# Fitting an antibody to a charged surface on a RusA-like endonuclease

This site on the Holliday junction resolvase RusA-like endonuclease from Lachnospiraceae mixed basic side chains with an aspartate and an exposed phenylalanine, across helix, strand and loop. An antibody Fv had to cover the nonpolar surface while replacing the water it stripped from the polar groups. All structures and binding outcomes here were predictions, with no affinity measurements behind them.

Target: MKYKIIIPGQMKGLNELLNGRYYDKRSRSYHNKVKSENDALCVDAIRFSRSLRKVKIQNPIIIDYRIFAGDKRHDRMNLLSAIDKSFEDALQKTGIIKNDGWDDVLNTTHSFYIDRENPRIEITIMEVDT

Starting Fv: VH: QVQLVQSGAEVKKPGSSVKVSCKASGYTFTDNAMHWVRQAPGQGLEWIGYIYPLNDETEYNQNFKDKATITADESTNTAYMELSSLRSEDTAFYFCARDRDSFDYWGQGTTVTVSS VL: DIQLTQSPSSLSASVGDRVTMSCKSSQSLLSSSGSTTYLAWYQQKPGKAPKLLIYWANKLKSGVPSRFSGSGSGTDFTLTISSLQPEDIATYYCHQYFSGDTFGGGTKLEIK

Folding the sequences together gives this model.
């Protein structure tokens, strides 16, 4: 079974994530505003995807990322790592998957493009039937 | 360029069925949901349902669950909507629409006329 | 279960006028993250299919004239035509895609 999710816009990469950290004295812990923004985009895209309505995935998955960057400024792998971190977290938060361990997310694949007029991430999830 | 071309007008008798087609071109057919919307003469728009061709996920308006069946054929890039047990109240224009950040492209519409 | 109420049901205005019309939702169309509002506006001319004008409440579809704009972020939404043109004679529909899909009843726009 396959599912398609589109995340509109330009997500922030690893360098931006590193700059988003701050210490919150009340909670005595670090928070990350940039990570929270990326997570929110992923959660929205998952919840409003037409291919994922009424879906809970029990099988292992492979995730394909097609990343359409708005410019050439980001390091490609830093962008991918930030996207994957937020998307896998969002899949768990929305209840689409239970866990993201080695037996749950078997692999990821990726490709990079430039689309200055319509930056976005096109994601395909493939269930692996066991 | 994106195009949605629907089958021609239909005249049907009450109690029969009709199958309307919507052939898509200019994009990857499996990338987006295809919706069906009806409009009775002089009336507003009414959502019927959709199919996501990648995985055949469907959802229907509750009012159409026993009336409409939406399917897709990936080999021909064509979505279909079948209406069963036709009544005169089913006389309407029927549109297909591609879902990409809402309904960004629409078919030209198919008139279905149900008369005795 | 989301209801959309459009007002007025019909509207008459002169060429060059600023025109506004309303769409009210029975519940918020804003995503829980606050990033996206799931409302669109369509124009339908007599005998034609609807045409997308605005998506995500305020984003103009490519190729749509800049005199069209959308506003709102919760339950109250407005479509604005800054300077009405003769070709803007149409019925305008709002559409929610937050939960299921619902169209408003439409606003019929006529030129005086």
């Amino acid at each position: 079974m396959k599912y398609k999710i589109i995340i509109p816009g330009q997500m922030k990469g690893l360098n931006e994530l590193l700059n988003g950290r701050y210490y919150d004295k009340r909670s005595r812990s670090y928070h990350n505003k940039v990570k929270s923004e990326n997570d929110a985009l992923c959660v929205d895209a998952i919840r409003f995807s037409r291919s994922l309505r009424k879906v809970k995935i029990q099988n292992p998955i492979i995730i394909d990322y097609r990343i359409f960057a708005g410019d050439k400024r980001h390091d490609r792998m830093n962008l991918l790592s930030a996207i994957d971190k937020s998307f896998e977290d969002a899949l768990q938060k929305t209840g689409i998957i239970k866990n993201d361990g080695w037996d749950d997310v078997l692999n990821t694949t990726h490709s990079f493009y430039i689309d200055r007029e319509n930056p976005r991430i096109e994601i395909t999830i493939m269930e692996v039937d066991t | 360029q994106v195009q949605l071309v629907q089958s021609g007008a239909e005249v049907k008798k009450p109690g029969s069925s009709v199958k309307v087609s919507c052939k898509a071109s200019g994009y990857t057919f499996t990338d987006n949901a295809m919706h069906w919307v009806r409009q009775a003469p002089g009336q507003g728009l009414e959502w019927i349902g959709y199919i996501y061709p990648l995985n055949d996920e469907t959802e229907y308006n509750q009012n159409f669950k026993d009336k409409a069946t939406i399917t897709a054929d990936e080999s021909t890039n064509t979505a279909y909507m079948e209406l069963s047990s036709l009544r005169s109240e089913d006389t309407a224009f029927y549109f297909c629409a591609r879902d990409r950040d809402s309904f960004d492209y629409w078919g030209q519409g198919t008139t279905v006329t149900v008369s005795s | 279960d989301i209801q959309l109420t459009q007002s007025p049901s019909s509207l008459s205005a002169s060429v060059g006028d600023r025109v506004t019309m309303s769409c009210k939702s029975s519940q918020s169309l804003l995503s829980s993250s606050g990033s996206t509002t799931y409302l669109a506006w369509y124009q339908q001319k007599p005998g034609k299919a609807p045409k997308l004008l605005i998506y995500w409440a305020n984003k103009l579809k490519s190729g749509v004239p800049s005199r069209f704009s959308g506003s709102g972020s919760g339950t109250d939404f407005t479509l604005t035509i800054s300077s009405l043109q003769p070709e803007d004679i149409a019925t305008y529909y709002c559409h929610q895609y937050f939960s299921g899909d619902t169209f408003g009843g439409g606003t019929k726009l006529e030129i005086k």

Numbering is sequential along each chain. Antibody residues are labelled heavy or light; the others belong to the target. Each trial was compared with the template, the best design up to then.

## Trial 1: heavy L54A/N55Y

In CDR-H2, heavy Leu54 lay against Lys2 and Tyr3, while heavy Asn55 touched Met1 and hydrogen-bonded to the Lys2 and Ser51 backbones. The pair was predicted to weaken binding greatly. No reliable pose emerged; lost packing, lost hydrogen bonds or both could have been responsible.

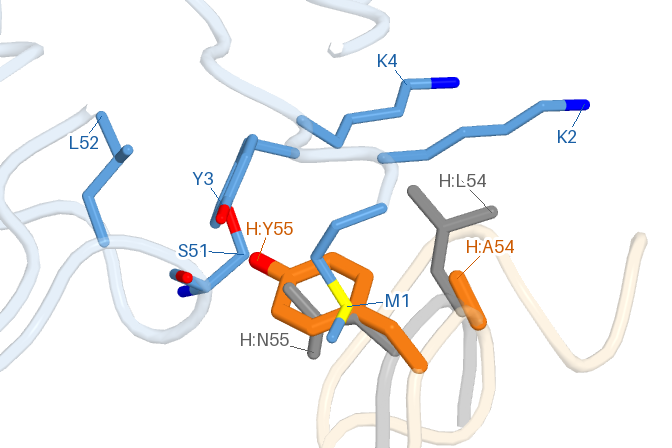
Heavy L54A/N55Y overlaid on the earlier pose near Met1, Lys2, Tyr3 and Ser51, with old side chains gray, new ones orange and target residues blue. Throughout, dashed lines are the polar contacts of just the one model drawn; the text goes by what most predictions agree on, which may be fewer bonds.

## Trial 2: light Y38L

Light Tyr38, in CDR-L1, rested against Phe48. The predicted effect was strongly negative, leaving the complex uncertain. Leucine's short, branched shape may have fitted poorly against that ring.

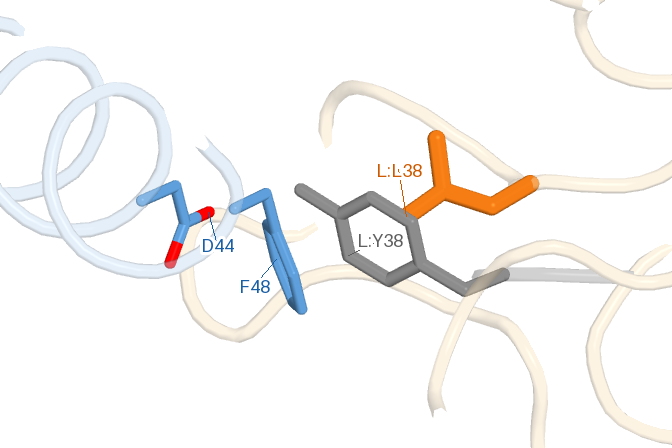
Light Y38L beside Asp44 and Phe48.

## Trial 3: light S33G

Light Ser33 touched Ala40 and hydrogen-bonded to Asp44 on a target helix. Glycine was predicted to weaken binding sharply, and no dependable pose remained. It probably gave up close contact and loosened CDR-L1.

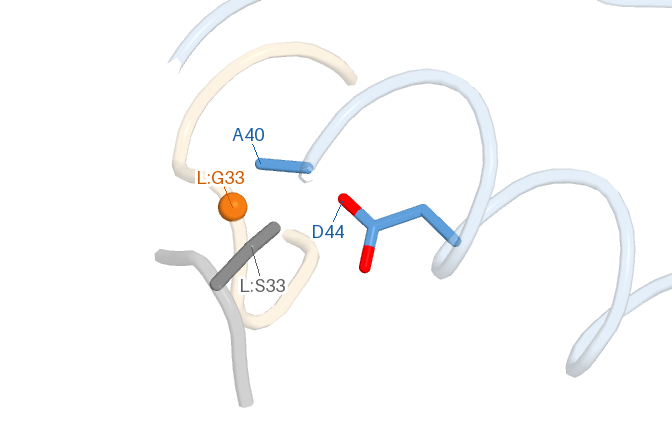
Light S33G beside Ala40 and Asp44.

## Trial 4: light T36N/Y38M

Light Thr36 grazed Asp44, and light Tyr38 packed against Phe48. Predicted binding was essentially unchanged, so the template stayed. Light Asn36 made no lasting contact, but light Met38 still met Phe48, perhaps because an unbranched chain could adapt where leucine could not.

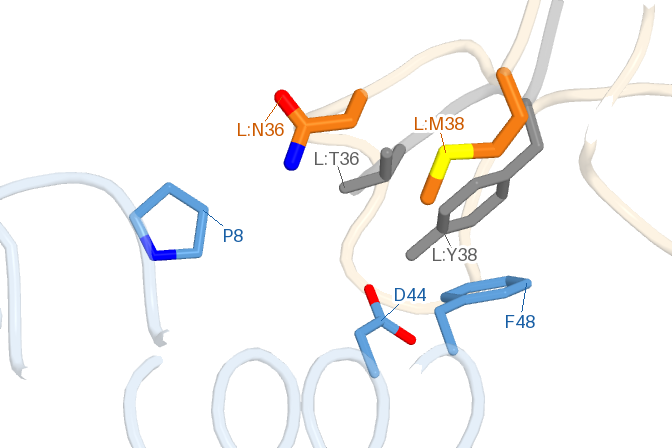
Light T36N/Y38M with Pro8, Asp44 and Phe48.

## Trial 5: light F98V

From CDR-L3, light Phe98 also leaned on Phe48. Valine had a large negative predicted effect. The binding mode became uncertain, plausibly because valine was too short to replace the ring.

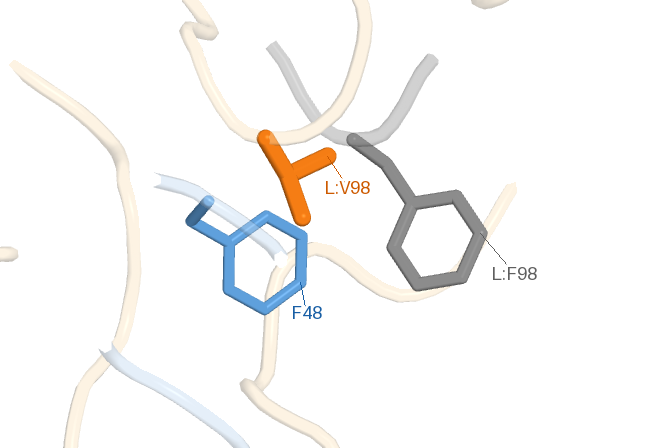
Light F98V next to Phe48.

## Trial 6: heavy Y50N

Heavy Tyr50 packed along target Arg50 and hydrogen-bonded to its backbone. The substitution was predicted to weaken binding severely. Heavy Asn50 only brushed the arginine, suggesting that polarity could not make up for tyrosine's reach and broad face.

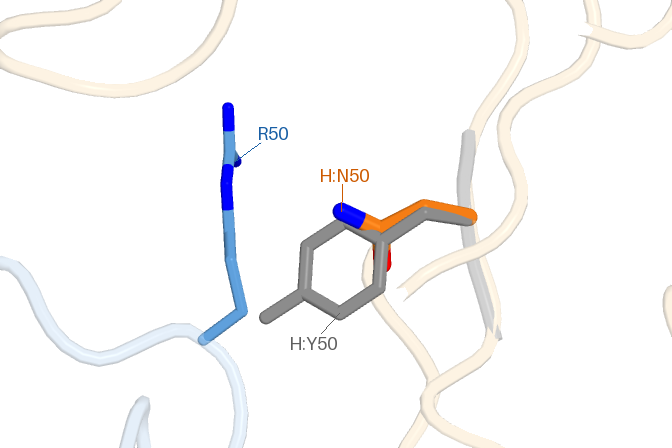
Heavy Y50N at target Arg50, with the old binder overlaid on the new pose.

## Trial 7: heavy Y50F and light S31P

Heavy Tyr50 held target Arg50, while light Ser31 hydrogen-bonded to Asp44 and touched Phe48. Together the substitutions were predicted to weaken binding greatly, with no credible pose. Each removed a hydroxyl, and proline could have distorted CDR-L1, so neither could be singled out.

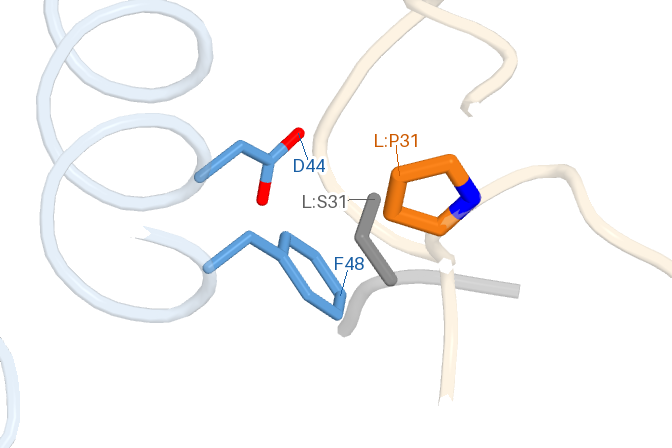
Light S31P beside Asp44 and Phe48.

## Trial 8: heavy Y52N and light Y97E

Heavy Tyr52 covered Lys4, Arg50 and Ser51; light Tyr97 skimmed Phe48, Arg50 and Arg53. The predicted effect was heavily negative. No pose was trustworthy, and losing either ring might have outweighed any attraction between glutamate and the arginines.

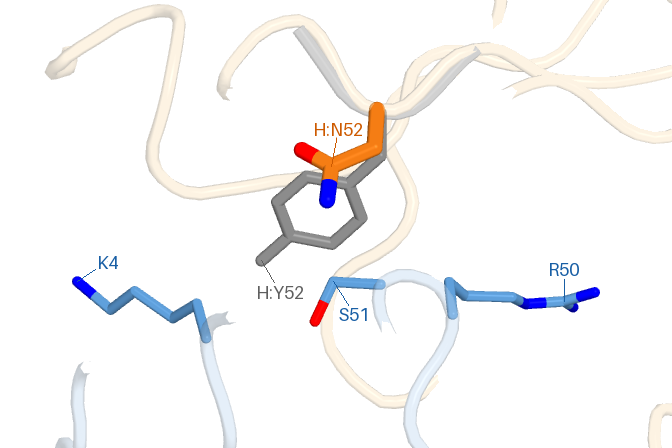
Heavy Y52N overlaid on the earlier pose with Lys4, Arg50 and Ser51.

## Trial 9: light G100A

Light Gly100, in CDR-L3, made marginal contact with Arg53. The predicted effect was neutral, and the template was retained. Light Ala100 grazed Arg50 instead, and heavy Glu57 settled against Ser51. There was apparently room for a methyl group, but little to gain.

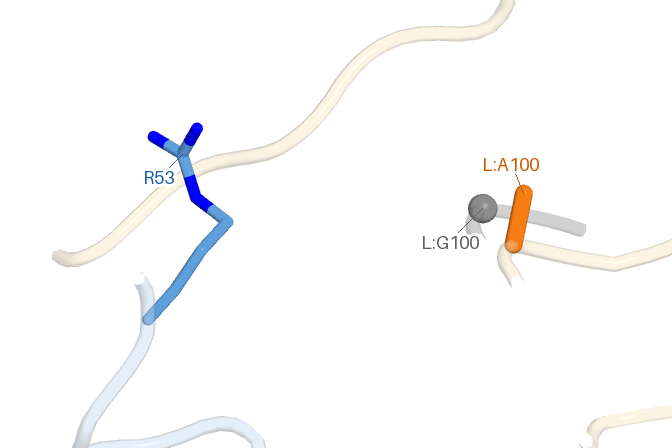
Light G100A near Arg53.

## Trial 10: heavy Y52K and light W56L

Heavy Tyr52 lay across Lys4, Arg50 and Ser51, and light Trp56 in CDR-L2 met Pro8. This combination was predicted to weaken binding drastically and gave no convincing pose. Lysine brought positive charge into basic surroundings, while leucine offered proline less surface; either could have hurt.

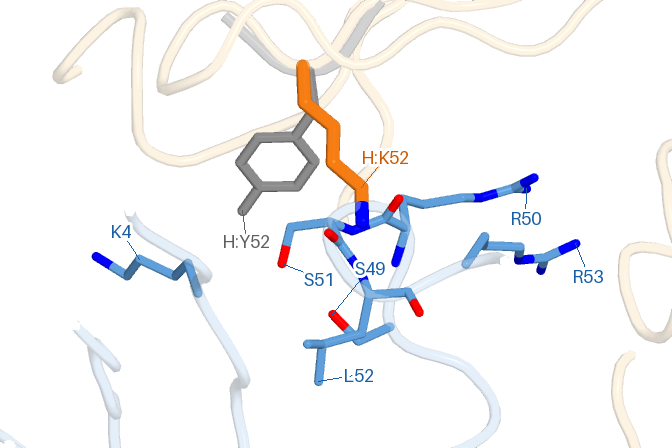
Heavy Y52K overlaid on the earlier pose among Lys4, Arg50, Ser51 and Arg53.

## Trial 11: light S33R

Light Ser33 sat against Ala40 and bonded to Asp44. Despite that nearby acid, arginine's predicted effect was strongly negative, and the pose was unresolved. With glycine also disfavored, this spot seemed to need a small side chain.

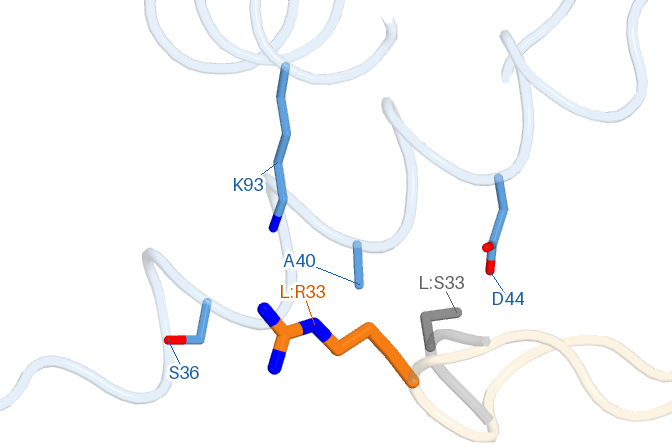
Light S33R with target Ser36, Ala40, Asp44 and Lys93.

## Trial 12: light T36R

Light Thr36 sat at the interface edge, just reaching Asp44. Arginine was predicted to strengthen binding and entered the template. It only grazed Pro8 and Asp44, so contacts did not explain the gain, though longer-range attraction to the aspartate was possible.

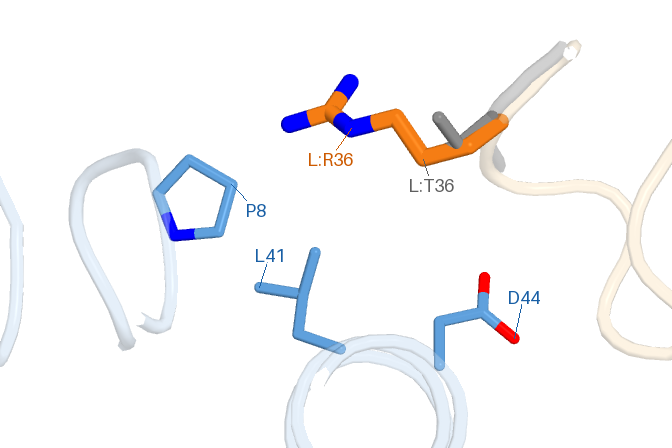
Light T36R near Pro8, Leu41 and Asp44.

## Trial 13: heavy Y52F

Heavy Tyr52 packed against Lys4, Arg50 and Ser51 without hydrogen-bonding to them. The predicted effect was positive, and the substitution was carried forward. Heavy Phe52 kept all those partners, perhaps avoiding the cost of burying an unpaired hydroxyl.

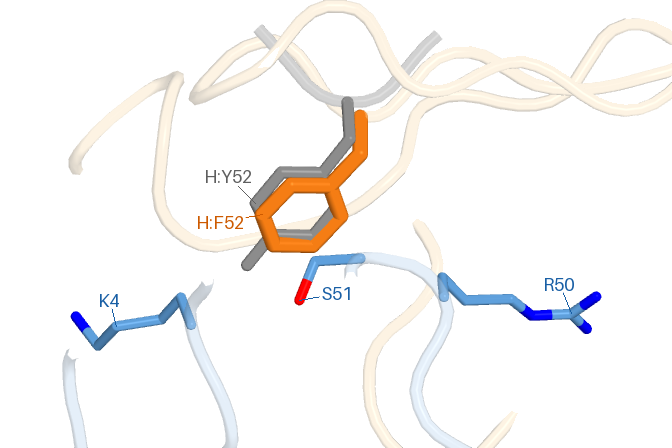
Heavy Y52F with Lys4, Arg50 and Ser51.

## Trial 14: heavy D31S and light F98Y

Heavy Asp31, in CDR-H1, formed a salt bridge with Lys4 while lying near the like-charged Glu122. Light Phe98 contacted Phe48. The pair was predicted to weaken binding greatly, leaving no reliable pose. Serine could not keep the salt bridge, but this trial could not separate that from the added tyrosine hydroxyl.

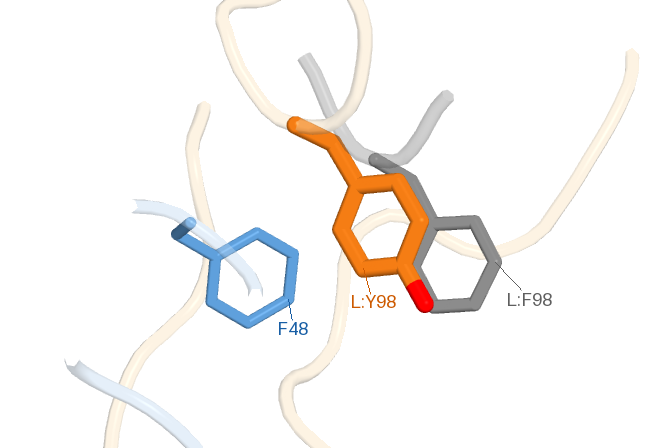
Light F98Y beside Phe48.

## Trial 15: heavy E57N and light G34T

Heavy Glu57 lightly touched Arg50, Ser51 and Arg53, and light Gly34 had no persistent partner. These substitutions were predicted to strengthen binding, and both joined the template.

Heavy Asn57 hydrogen-bonded to the backbones of all three residues; unlike a carboxylate, its amide could donate as well as accept. Light Thr34 packed against Ala40, Leu41 and Asp44 and hydrogen-bonded to that aspartate, as light Tyr38 now did too. Meanwhile, light Ser32 and light Ser33 lost their respective bonds to Arg47 and Asp44, and light Ser31 left Phe48. The new contacts presumably outweighed these losses, though each substitution's share was unknown.

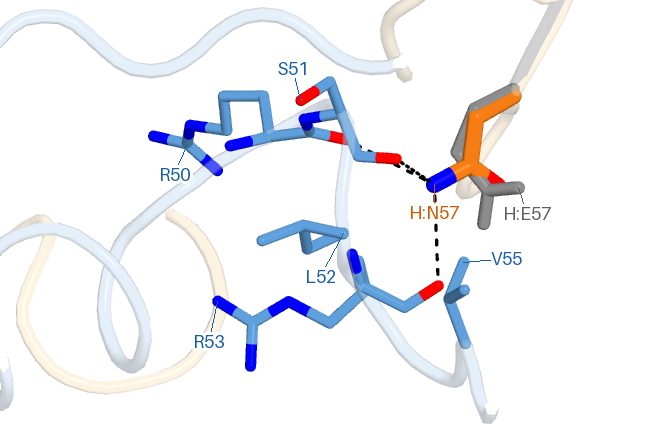
Heavy E57N with Arg50, Ser51, Leu52, Arg53 and Val55.

## Trial 16: light F98Y

Light Phe98 still rested on Phe48. Predicted binding stayed about level, so the template stood. Light Tyr98 kept the contact, which pointed to heavy D31S as the likelier cause of the loss in trial 14, although the templates differed.

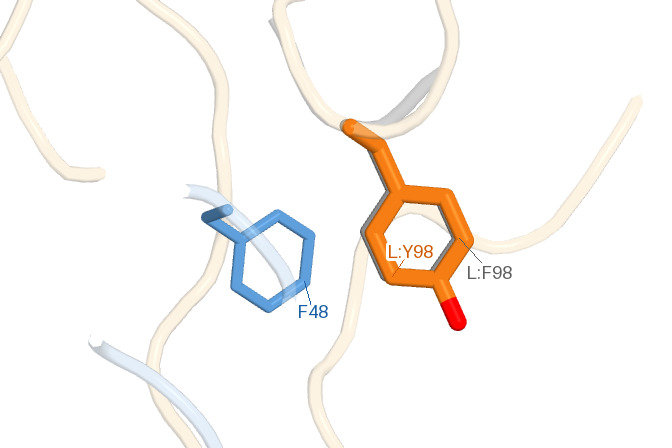
Light F98Y against Phe48.

## The final design and what the target wanted

The best design came from trial 15 and carried heavy Y52F/E57N and light G34T/T36R. It was predicted to bind far more strongly than the starting Fv, with a confidently modelled interface.

Final Fv: VH: QVQLVQSGAEVKKPGSSVKVSCKASGYTFTDNAMHWVRQAPGQGLEWIGYIFPLNDNTEYNQNFKDKATITADESTNTAYMELSSLRSEDTAFYFCARDRDSFDYWGQGTTVTVSS VL: DIQLTQSPSSLSASVGDRVTMSCKSSQSLLSSSTSRTYLAWYQQKPGKAPKLLIYWANKLKSGVPSRFSGSGSGTDFTLTISSLQPEDIATYYCHQYFSGDTFGGGTKLEIK

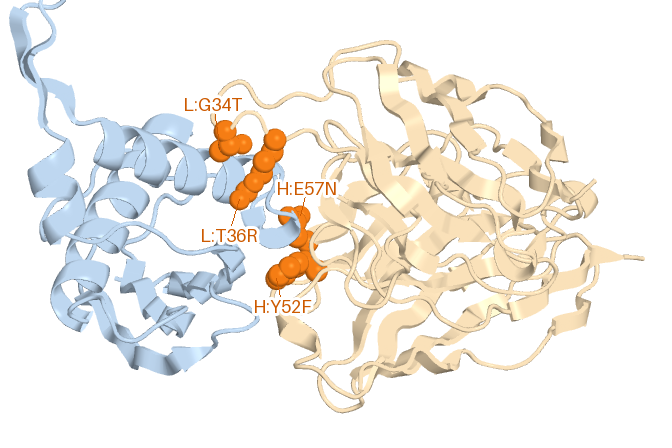
The final complex, with the target pale blue, the binder pale orange and side chains differing from the start as orange spheres.

The predictions favored enclosing target Arg50 between rings, heavy Tyr50 and heavy Phe52, and acids, heavy Asp99 and light Asp101. Heavy Asp31 and heavy Glu59 paired with Lys4 and Arg53, although only the former was ever varied. Exposed target backbone appeared to suit the amides of heavy Asn55 and heavy Asn57.

On the light chain, the favored arrangement offered Asp44 hydroxyls from Ser31, Thr34 and Tyr38, with a compact Ser33 and a peripheral Arg36. Target Phe48 accepted phenylalanine or tyrosine at light 98, and tyrosine or, in one paired trial, methionine at light 38.

The clearest things to avoid were short, branched side chains facing Phe48, asparagine at heavy 50, and glycine or arginine at light 33. Paired substitutions also cautioned, less conclusively, against giving up the heavy 52 ring, heavy Leu54, light Trp56 or the salt bridge to Lys4.